# Nanobody variants against ribosome-binding factor A

The target is ribosome-binding factor A from the Terrabacteria group.

Target sequence: MAYGKAHLEAQLKRALAEEIQALEDPRLFLLTVEAVRLSKDGSVLSVYVEAFREEEGALRALSRAERRLVAALARRVRMRRLPRLEFLPWRASPA

Starting nanobody, numbered sequentially: EVQLVESGGGVVQPGGSLRLSCVASRITLGSSPTAWYRQTPGNQRDWLATIRPSGSTYYADSVKGRFTVSRDNAKNTVYLQMNSLRPEDTALYYCRDMVYLYWGQGTLVTVSS

Structure prediction before any mutation:
């Protein structure tokens, strides 16, 4: 049901935003999670972020934290399968 | 639903001080980072300061040493103390929750002689 996917994405966005800040990584302090999109088969979660400075460093820090962030999501949100995380600048998201 | 309301703006002379307030409803400001931004006409919003749940604070170079962000958990309020104000600090000031991405309506600060 399309309604269920949008609700799941909202849960994932909130959980991920909270877990990113819980990392206490200074490179991520000004980063916000603007949107998330789960692929049809649930294998990839595209995470669109805005960083007010040092964007390249922030994206690298997120990528290094991927396994920790996926584990945190799995504890907080029921999912059919565990996705990979793809971190993208918000300005690169579809309109 | 979540609302953030800024207050404390006004007109002040150069060198003066103001304290801005950001009061939230339906979210606890101490559970996520709260940030202050400002905006002048025709420009993007500029980040100024952040206070984290731990109480740690961070500042943009342009305001470091002049502005202080703080939080009163009992009042669910975040403050921006602005000292040594300059004409270039004239702007609309906003607070923002960094997890839920809400903005307030803004409070106007005018620094002029």
């Amino acid at each position: 049901m399309a309604y269920g996917k949008a609700h799941l994405e909202a849960q994932l966005k909130r959980a991920l935003a909270e877990e990113i800040q819980a990392l206490e990584d200074p490179r991520l302090f000004l980063l916000t999670v603007e949107a998330v999109r789960l692929s049809k088969d649930g294998s990839v979660l595209s995470v669109y972020v805005e960083a007010f400075r040092e964007e390249e460093g922030a994206l690298r820090a997120l990528s290094r934290a991927e396994r920790r962030l996926v584990a945190a999501l799995a504890r907080r949100v029921r999912m059919r399968r565990l996705p990979r995380l793809e971190f993208l600048p918000w300005r690169a998201s579809p309109a | 639903e979540v609302q953030l309301v800024e207050s404390g703006g006004g007109v002040v002379q150069p060198g003066g001080s103001l304290r801005l307030s950001c009061v939230a409803s339906r979210i606890t400001l101490g559970s996520s980072p709260t940030a202050w931004y400002r905006q002048t006409p025709g420009n993007q919003r500029d980040w100024l300061a952040t206070i984290r749940p731990s109480g740690s604070t961070y500042y943009a170079d342009s305001v470091k040493g002049r502005f202080t962000v703080s939080r009163d958990n009992a009042k669910n309020t975040v403050y921006l103390q602005m000292n040594s104000l300059r004409p270039e600090d004239t702007a609309l000031y906003y607070c923002r929750d960094m997890v839920y991405l809400y903005w307030g309506q803004g409070t106007l600060v005018t620094v002029s002689s």

All structures and binding outcomes here are computed predictions, not experimental measurements.

## 1. Y58->L, Y100->F, L101->F

The binder's Y58 in CDR2 rests against target F29, while in CDR3, Y100 meets target R14 and L101 meets T32 and E34. Replacing all three is predicted to impair binding severely. No reliable complex emerges, and no single substitution can be blamed.

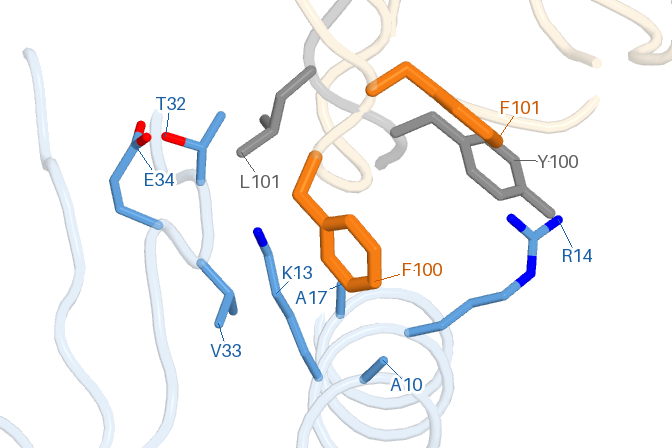
L101->F and Y100->F near target R14, T32 and E34, with old side chains gray, new ones orange and target residues blue. Each close-up shows one of several predicted models, with close polar atoms joined by dashes; a bond that most other predictions lack is treated as absent in the text.

## 2. S32->V

The binder's S32, in CDR1, has no persistent contact with the target. Valine is predicted to improve binding, and this variant becomes the parent sequence. V32 makes no persistent contact either, but binder Y100 now touches and hydrogen-bonds to target E18, suggesting an indirect effect.

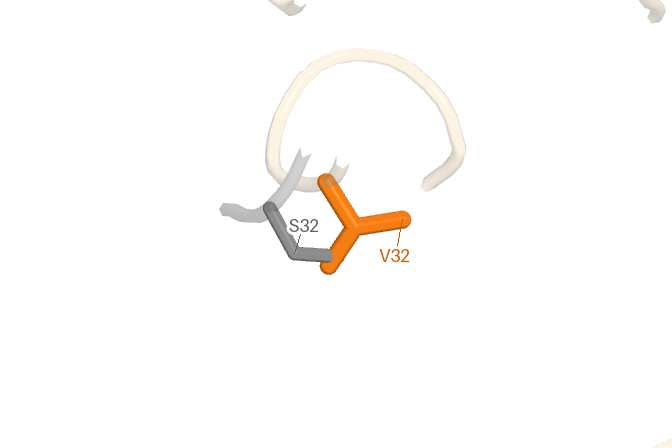
S32->V, with no target residue near enough to draw.

## 3. R52->E, V99->P

R52 in CDR2 hydrogen-bonds to target Q21 and the F29 backbone and leans on F29; V99 in CDR3 touches the target's helical A17 and E18. The variant is a far poorer predicted binder, without a credible placement. Glutamate may be repelled by target E24, or proline may distort CDR3.

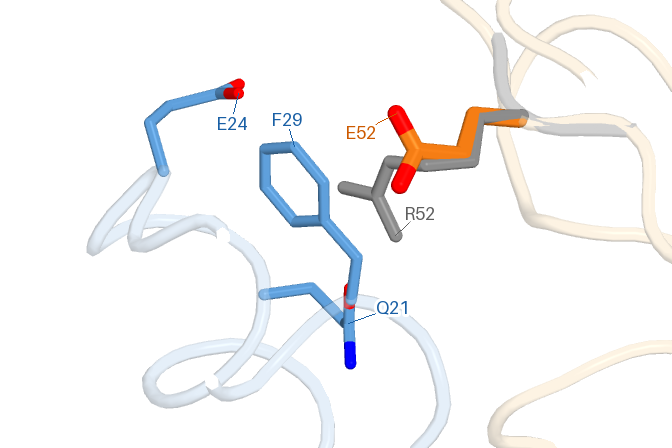
R52->E overlaid on the parent's pose, near target Q21, E24 and F29.

## 4. Y58->Q

In the parent sequence, binder Y58 lies against target L30. Glutamine is computed to be highly unfavorable, and the binding mode becomes uncertain. A flexible amide is probably a poor substitute for an aromatic ring on this hydrophobic loop.

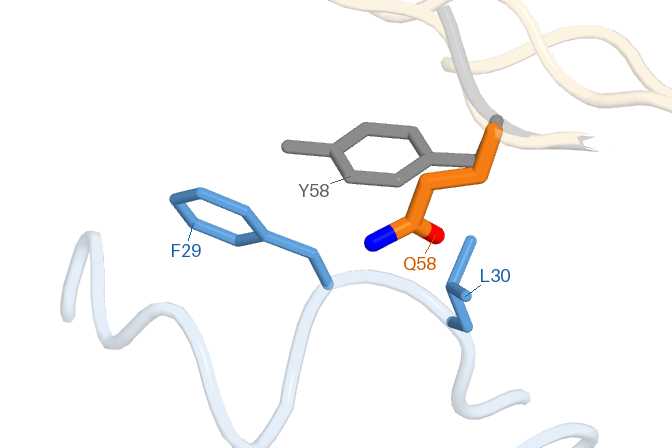
Y58->Q overlaid on the parent's pose, beside target F29 and L30.

## 5. S31->N, P33->N, R96->Y

In CDR1, S31 makes no lasting contact and P33 grazes target Q21; in CDR3, R96 forms a salt bridge with target E34. Together the substitutions are predicted to improve binding, and all are carried forward.

Both asparagines hydrogen-bond through their backbones to target Q21, and Y96 exchanges the salt bridge for contact with target T32. Binder R52 shifts its hydrogen bonds from target Q21 and F29 to the D25 backbone. The added bonds from CDR1 may help, though credit cannot be divided here.

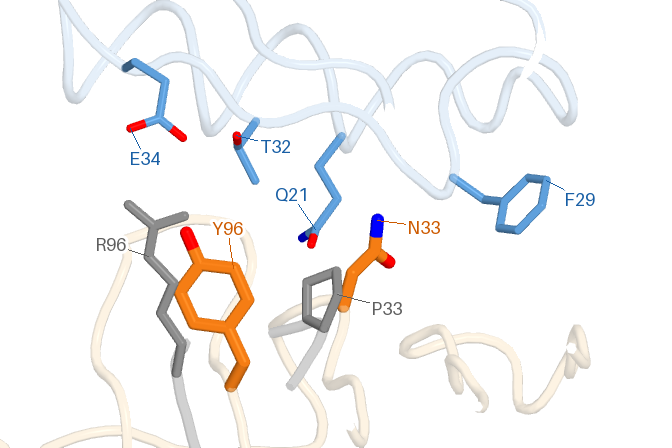
P33->N and R96->Y with target Q21, F29, T32 and E34.

## 6. N33->P

Binder N33 both touches target Q21 and makes a backbone hydrogen bond to it. Restoring proline yields a poorer predicted binder. P33 still touches Q21, but the backbone bonds from positions 31 and 33 both disappear. Proline's rigid ring and missing amide hydrogen may be responsible.

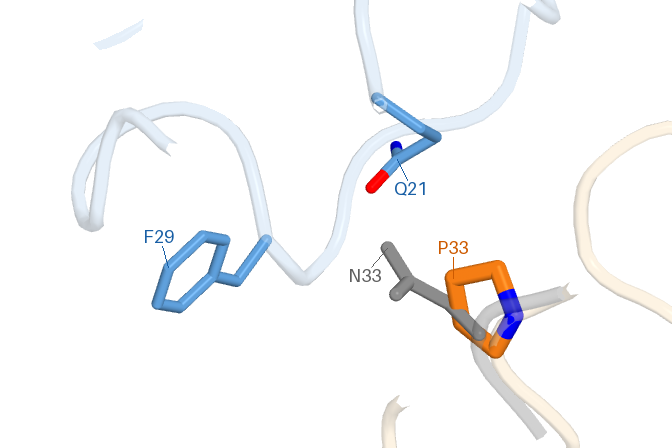
N33->P beside target Q21 and F29.

## 7. R52->H, M98->I, L101->M

Binder R52 forms a salt bridge with target E24, bonds to the D25 backbone and touches F29. In CDR3, M98 contacts target L30 and T32, and L101 contacts T32 and E34. This combination is predicted to impair binding greatly, leaving no dependable pose. Histidine's shorter reach or the reshaped CDR3 side chains could be the cause.

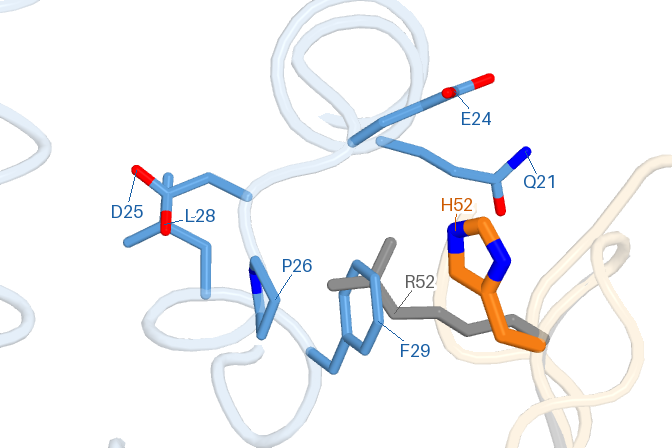
R52->H among target Q21, E24, D25 and F29.

## 8. N31->Y, N33->Q, R52->Y

The binder's two asparagines hold target Q21 through their backbones, and R52 engages target E24, D25 and F29. Predicted binding is essentially unchanged, so the parent sequence stays.

Y31 and Q33 keep the backbone bonds, which evidently do not require asparagine. Y52 lies against target Q21 and E24, and a new hydrogen bond from binder S56 to E24 may help offset the lost salt bridge.

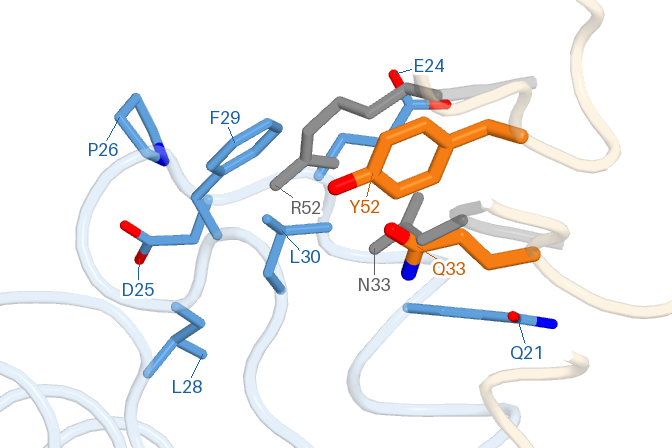
R52->Y and N33->Q near target Q21, E24 and F29.

## 9. V32->G

Binder V32 only brushes target Q21. Glycine is computed to be about neutral and is not adopted. It also brushes Q21, while hydrogen bonds are traded elsewhere: binder N31 and Y100 lose theirs, and N33, R52 and S56 gain some. The contacts do not explain why glycine matches valine when serine earlier fell short.

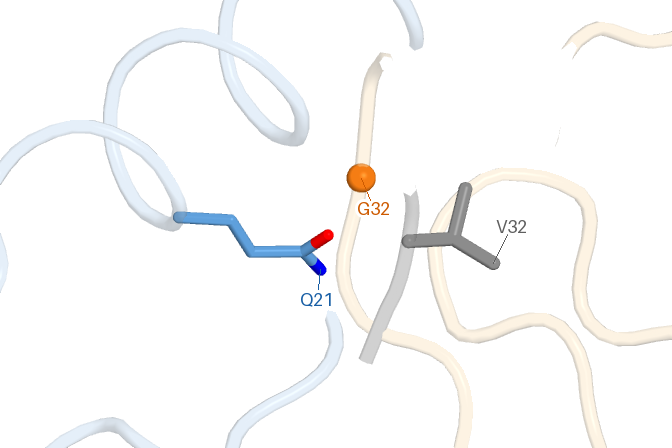
V32->G next to target Q21.

## 10. Y58->V

Binder Y58 now sits against target F29. Shortening it to valine is computed to be unfavorable. V58 has no stable contact, and the framework's W47 also loses touch with F29. Hydrophobicity alone seems insufficient; the position probably needs the ring's reach and area.

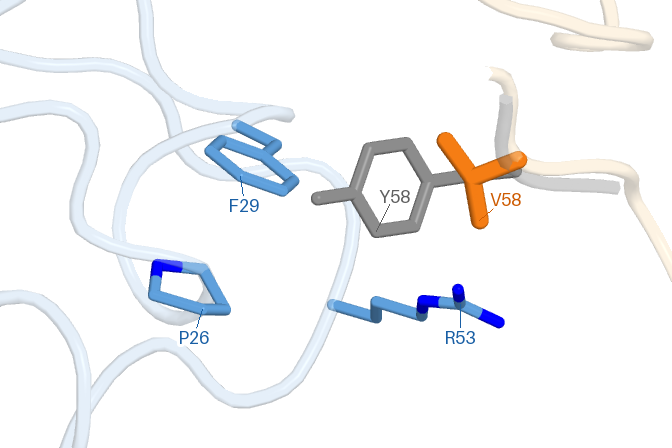
Y58->V near target P26, F29 and R53.

## 11. N33->P, V99->L

Binder N33 bonds to target Q21, and V99 lies along target A17, E18 and Q21. This variant is a better predicted binder and becomes the parent sequence.

P33 makes only glancing contact with Q21, and L99 meets the same three helix residues as valine. Binder T50 and Y58 gain contact with target L30, and R52 bonds to the F29 backbone again. Since N33->P alone was unfavorable, the gain points to leucine, whose extra carbon likely fills the space against the helix better.

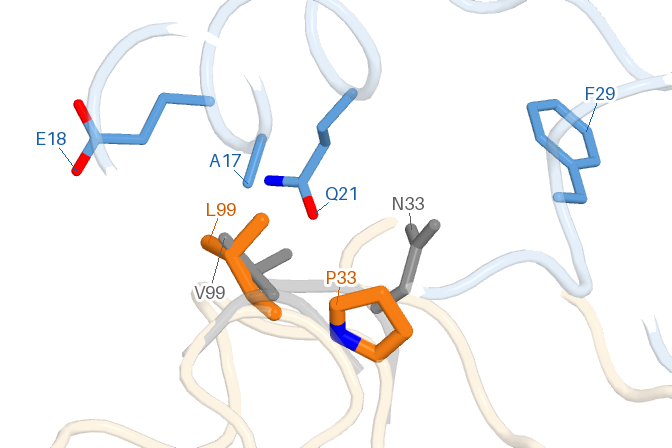
V99->L and N33->P with target A17, E18, Q21 and F29.

## 12. M98->Y

Binder M98 fits against target L30, T32 and F52. With tyrosine, the design is a much poorer predicted binder and has no well-defined position on the target. A rigid ring probably cannot fit where flexible methionine does.

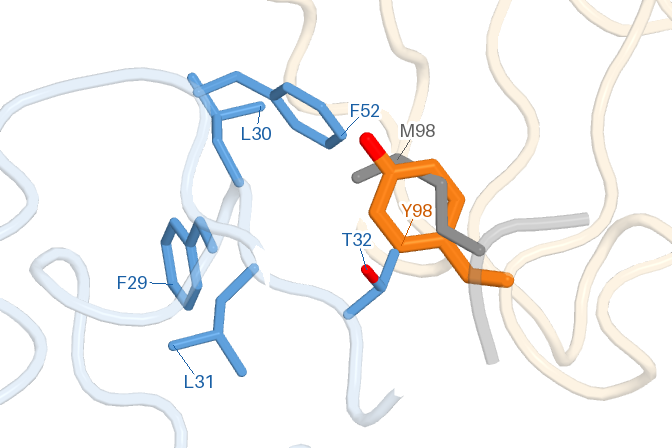
M98->Y overlaid on the parent's pose, among target L30, T32 and F52.

## 13. Y58->F, Y59->P, Y100->T

In CDR2, Y58 covers target F29 and L30, and the Y59 backbone bonds to target R53. In CDR3, Y100 spans target R14 and E18, hydrogen-bonding to the latter. The trio is computed to be strongly unfavorable, with no trustworthy complex. Proline may disturb CDR2 and threonine may be too short, so F58 cannot be judged separately.

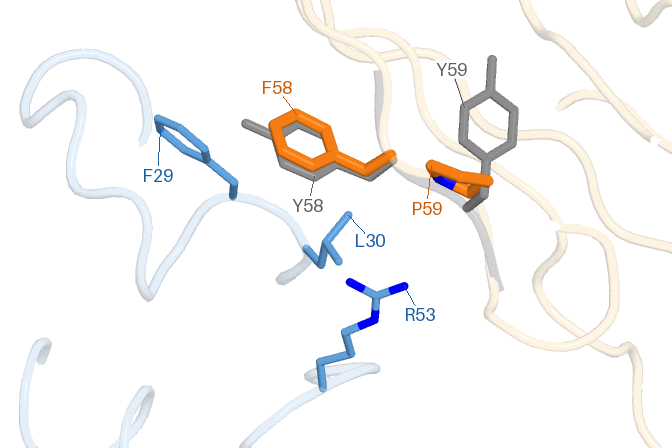
Y58->F and Y59->P overlaid on the parent's pose, near target F29, L30 and R53.

## 14. Y100->A

Here only binder Y100 changes, at its site against target R14 and E18. Alanine is predicted to impair binding drastically, and the nanobody finds no convincing placement. The ring's contact with the helix, its hydrogen bond to E18, or both appear to anchor CDR3.

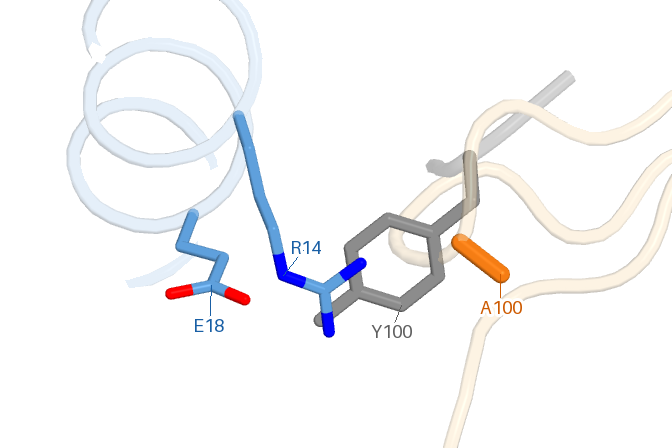
Y100->A beside target R14 and E18.

## 15. R52->K, Y58->E, L99->D

Binder R52 touches target F29 and bonds to its backbone, Y58 covers F29 and L30, and L99 lies on target A17, E18 and Q21. The result is a far poorer predicted binder with an unresolved pose. One carboxylate would face a hydrophobic loop and the other acidic E18; both are plausible causes, and lysine's effect is unknown.

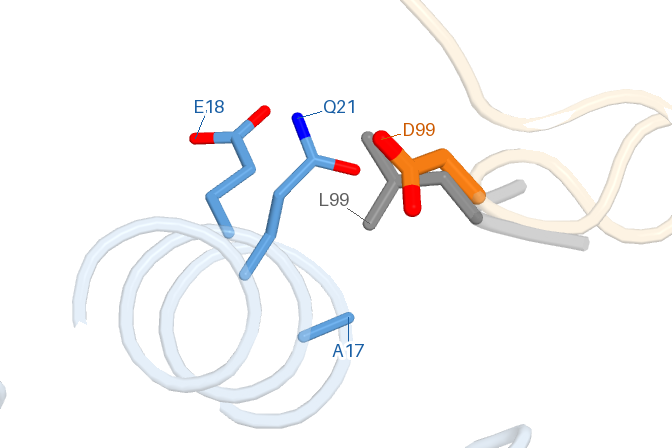
L99->D overlaid on the parent's pose, against target A17, E18 and Q21.

## 16. Y96->R

Binder Y96 makes only marginal contact with target T32 and E34. The return to arginine is predicted to improve binding and is kept. R96 recovers its salt bridge with E34, which likely outweighs binder M98's lost contact with target L30. This suggests that variant 5 gained despite its tyrosine.

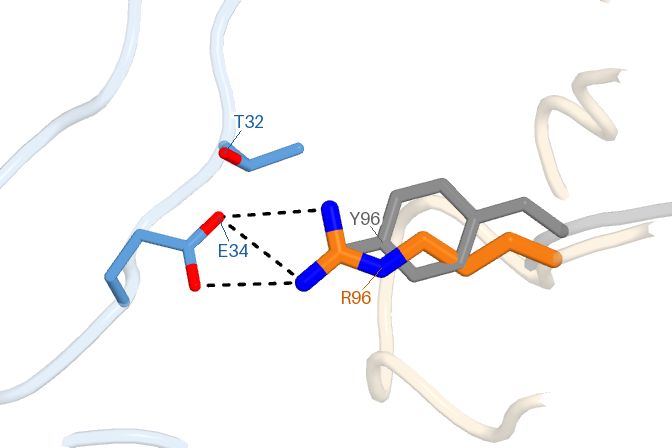
Y96->R with target T32 and E34.

## The final design and what the target wants

The best design is variant 16: EVQLVESGGGVVQPGGSLRLSCVASRITLGNVPTAWYRQTPGNQRDWLATIRPSGSTYYADSVKGRFTVSRDNAKNTVYLQMNSLRPEDTALYYCRDMLYLYWGQGTLVTVSS

It carries S31->N, S32->V and V99->L, and is a far better predicted binder than the start, with a confidently modelled interface.

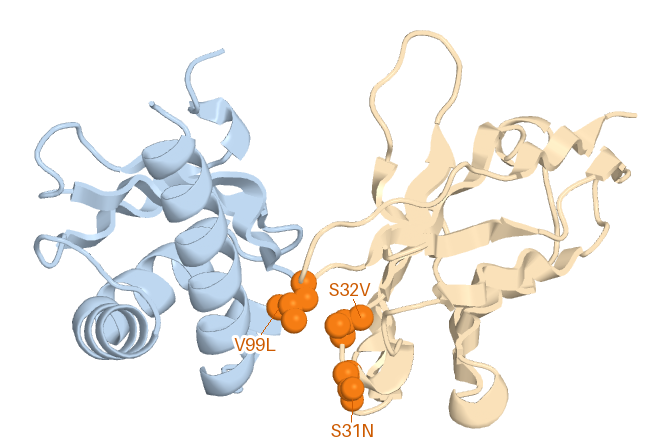
The final complex, with the target pale blue, the binder pale orange and side chains that differ from the start as orange spheres.

The predictions favor a CDR3 with leucine at 99 against target A17, E18 and Q21, tyrosine at 100 across R14 and E18, and arginine at 96 paired with E34. Flexible M98 suits target T32 and F52. L101 covers T32 and E34, though it is never varied alone.

On the target's F29–L30 loop, they favor a large ring, as in binder Y58, supported by W47 and T50, with binder Y37 and W47 meeting target F52. Binder R52 bonds to the F29 backbone, though tyrosine is tolerated in one combination. Backbone bonds from binder N31 to target Q21 and from Y59 to R53 complete the interface, and position 32 accepts valine or glycine.

The predictions argue against shrinking the binder's Y58 or Y100, or putting tyrosine at 98. Acidic residues at binder positions 52, 58 and 99 also look risky, although they appear only in combined substitutions.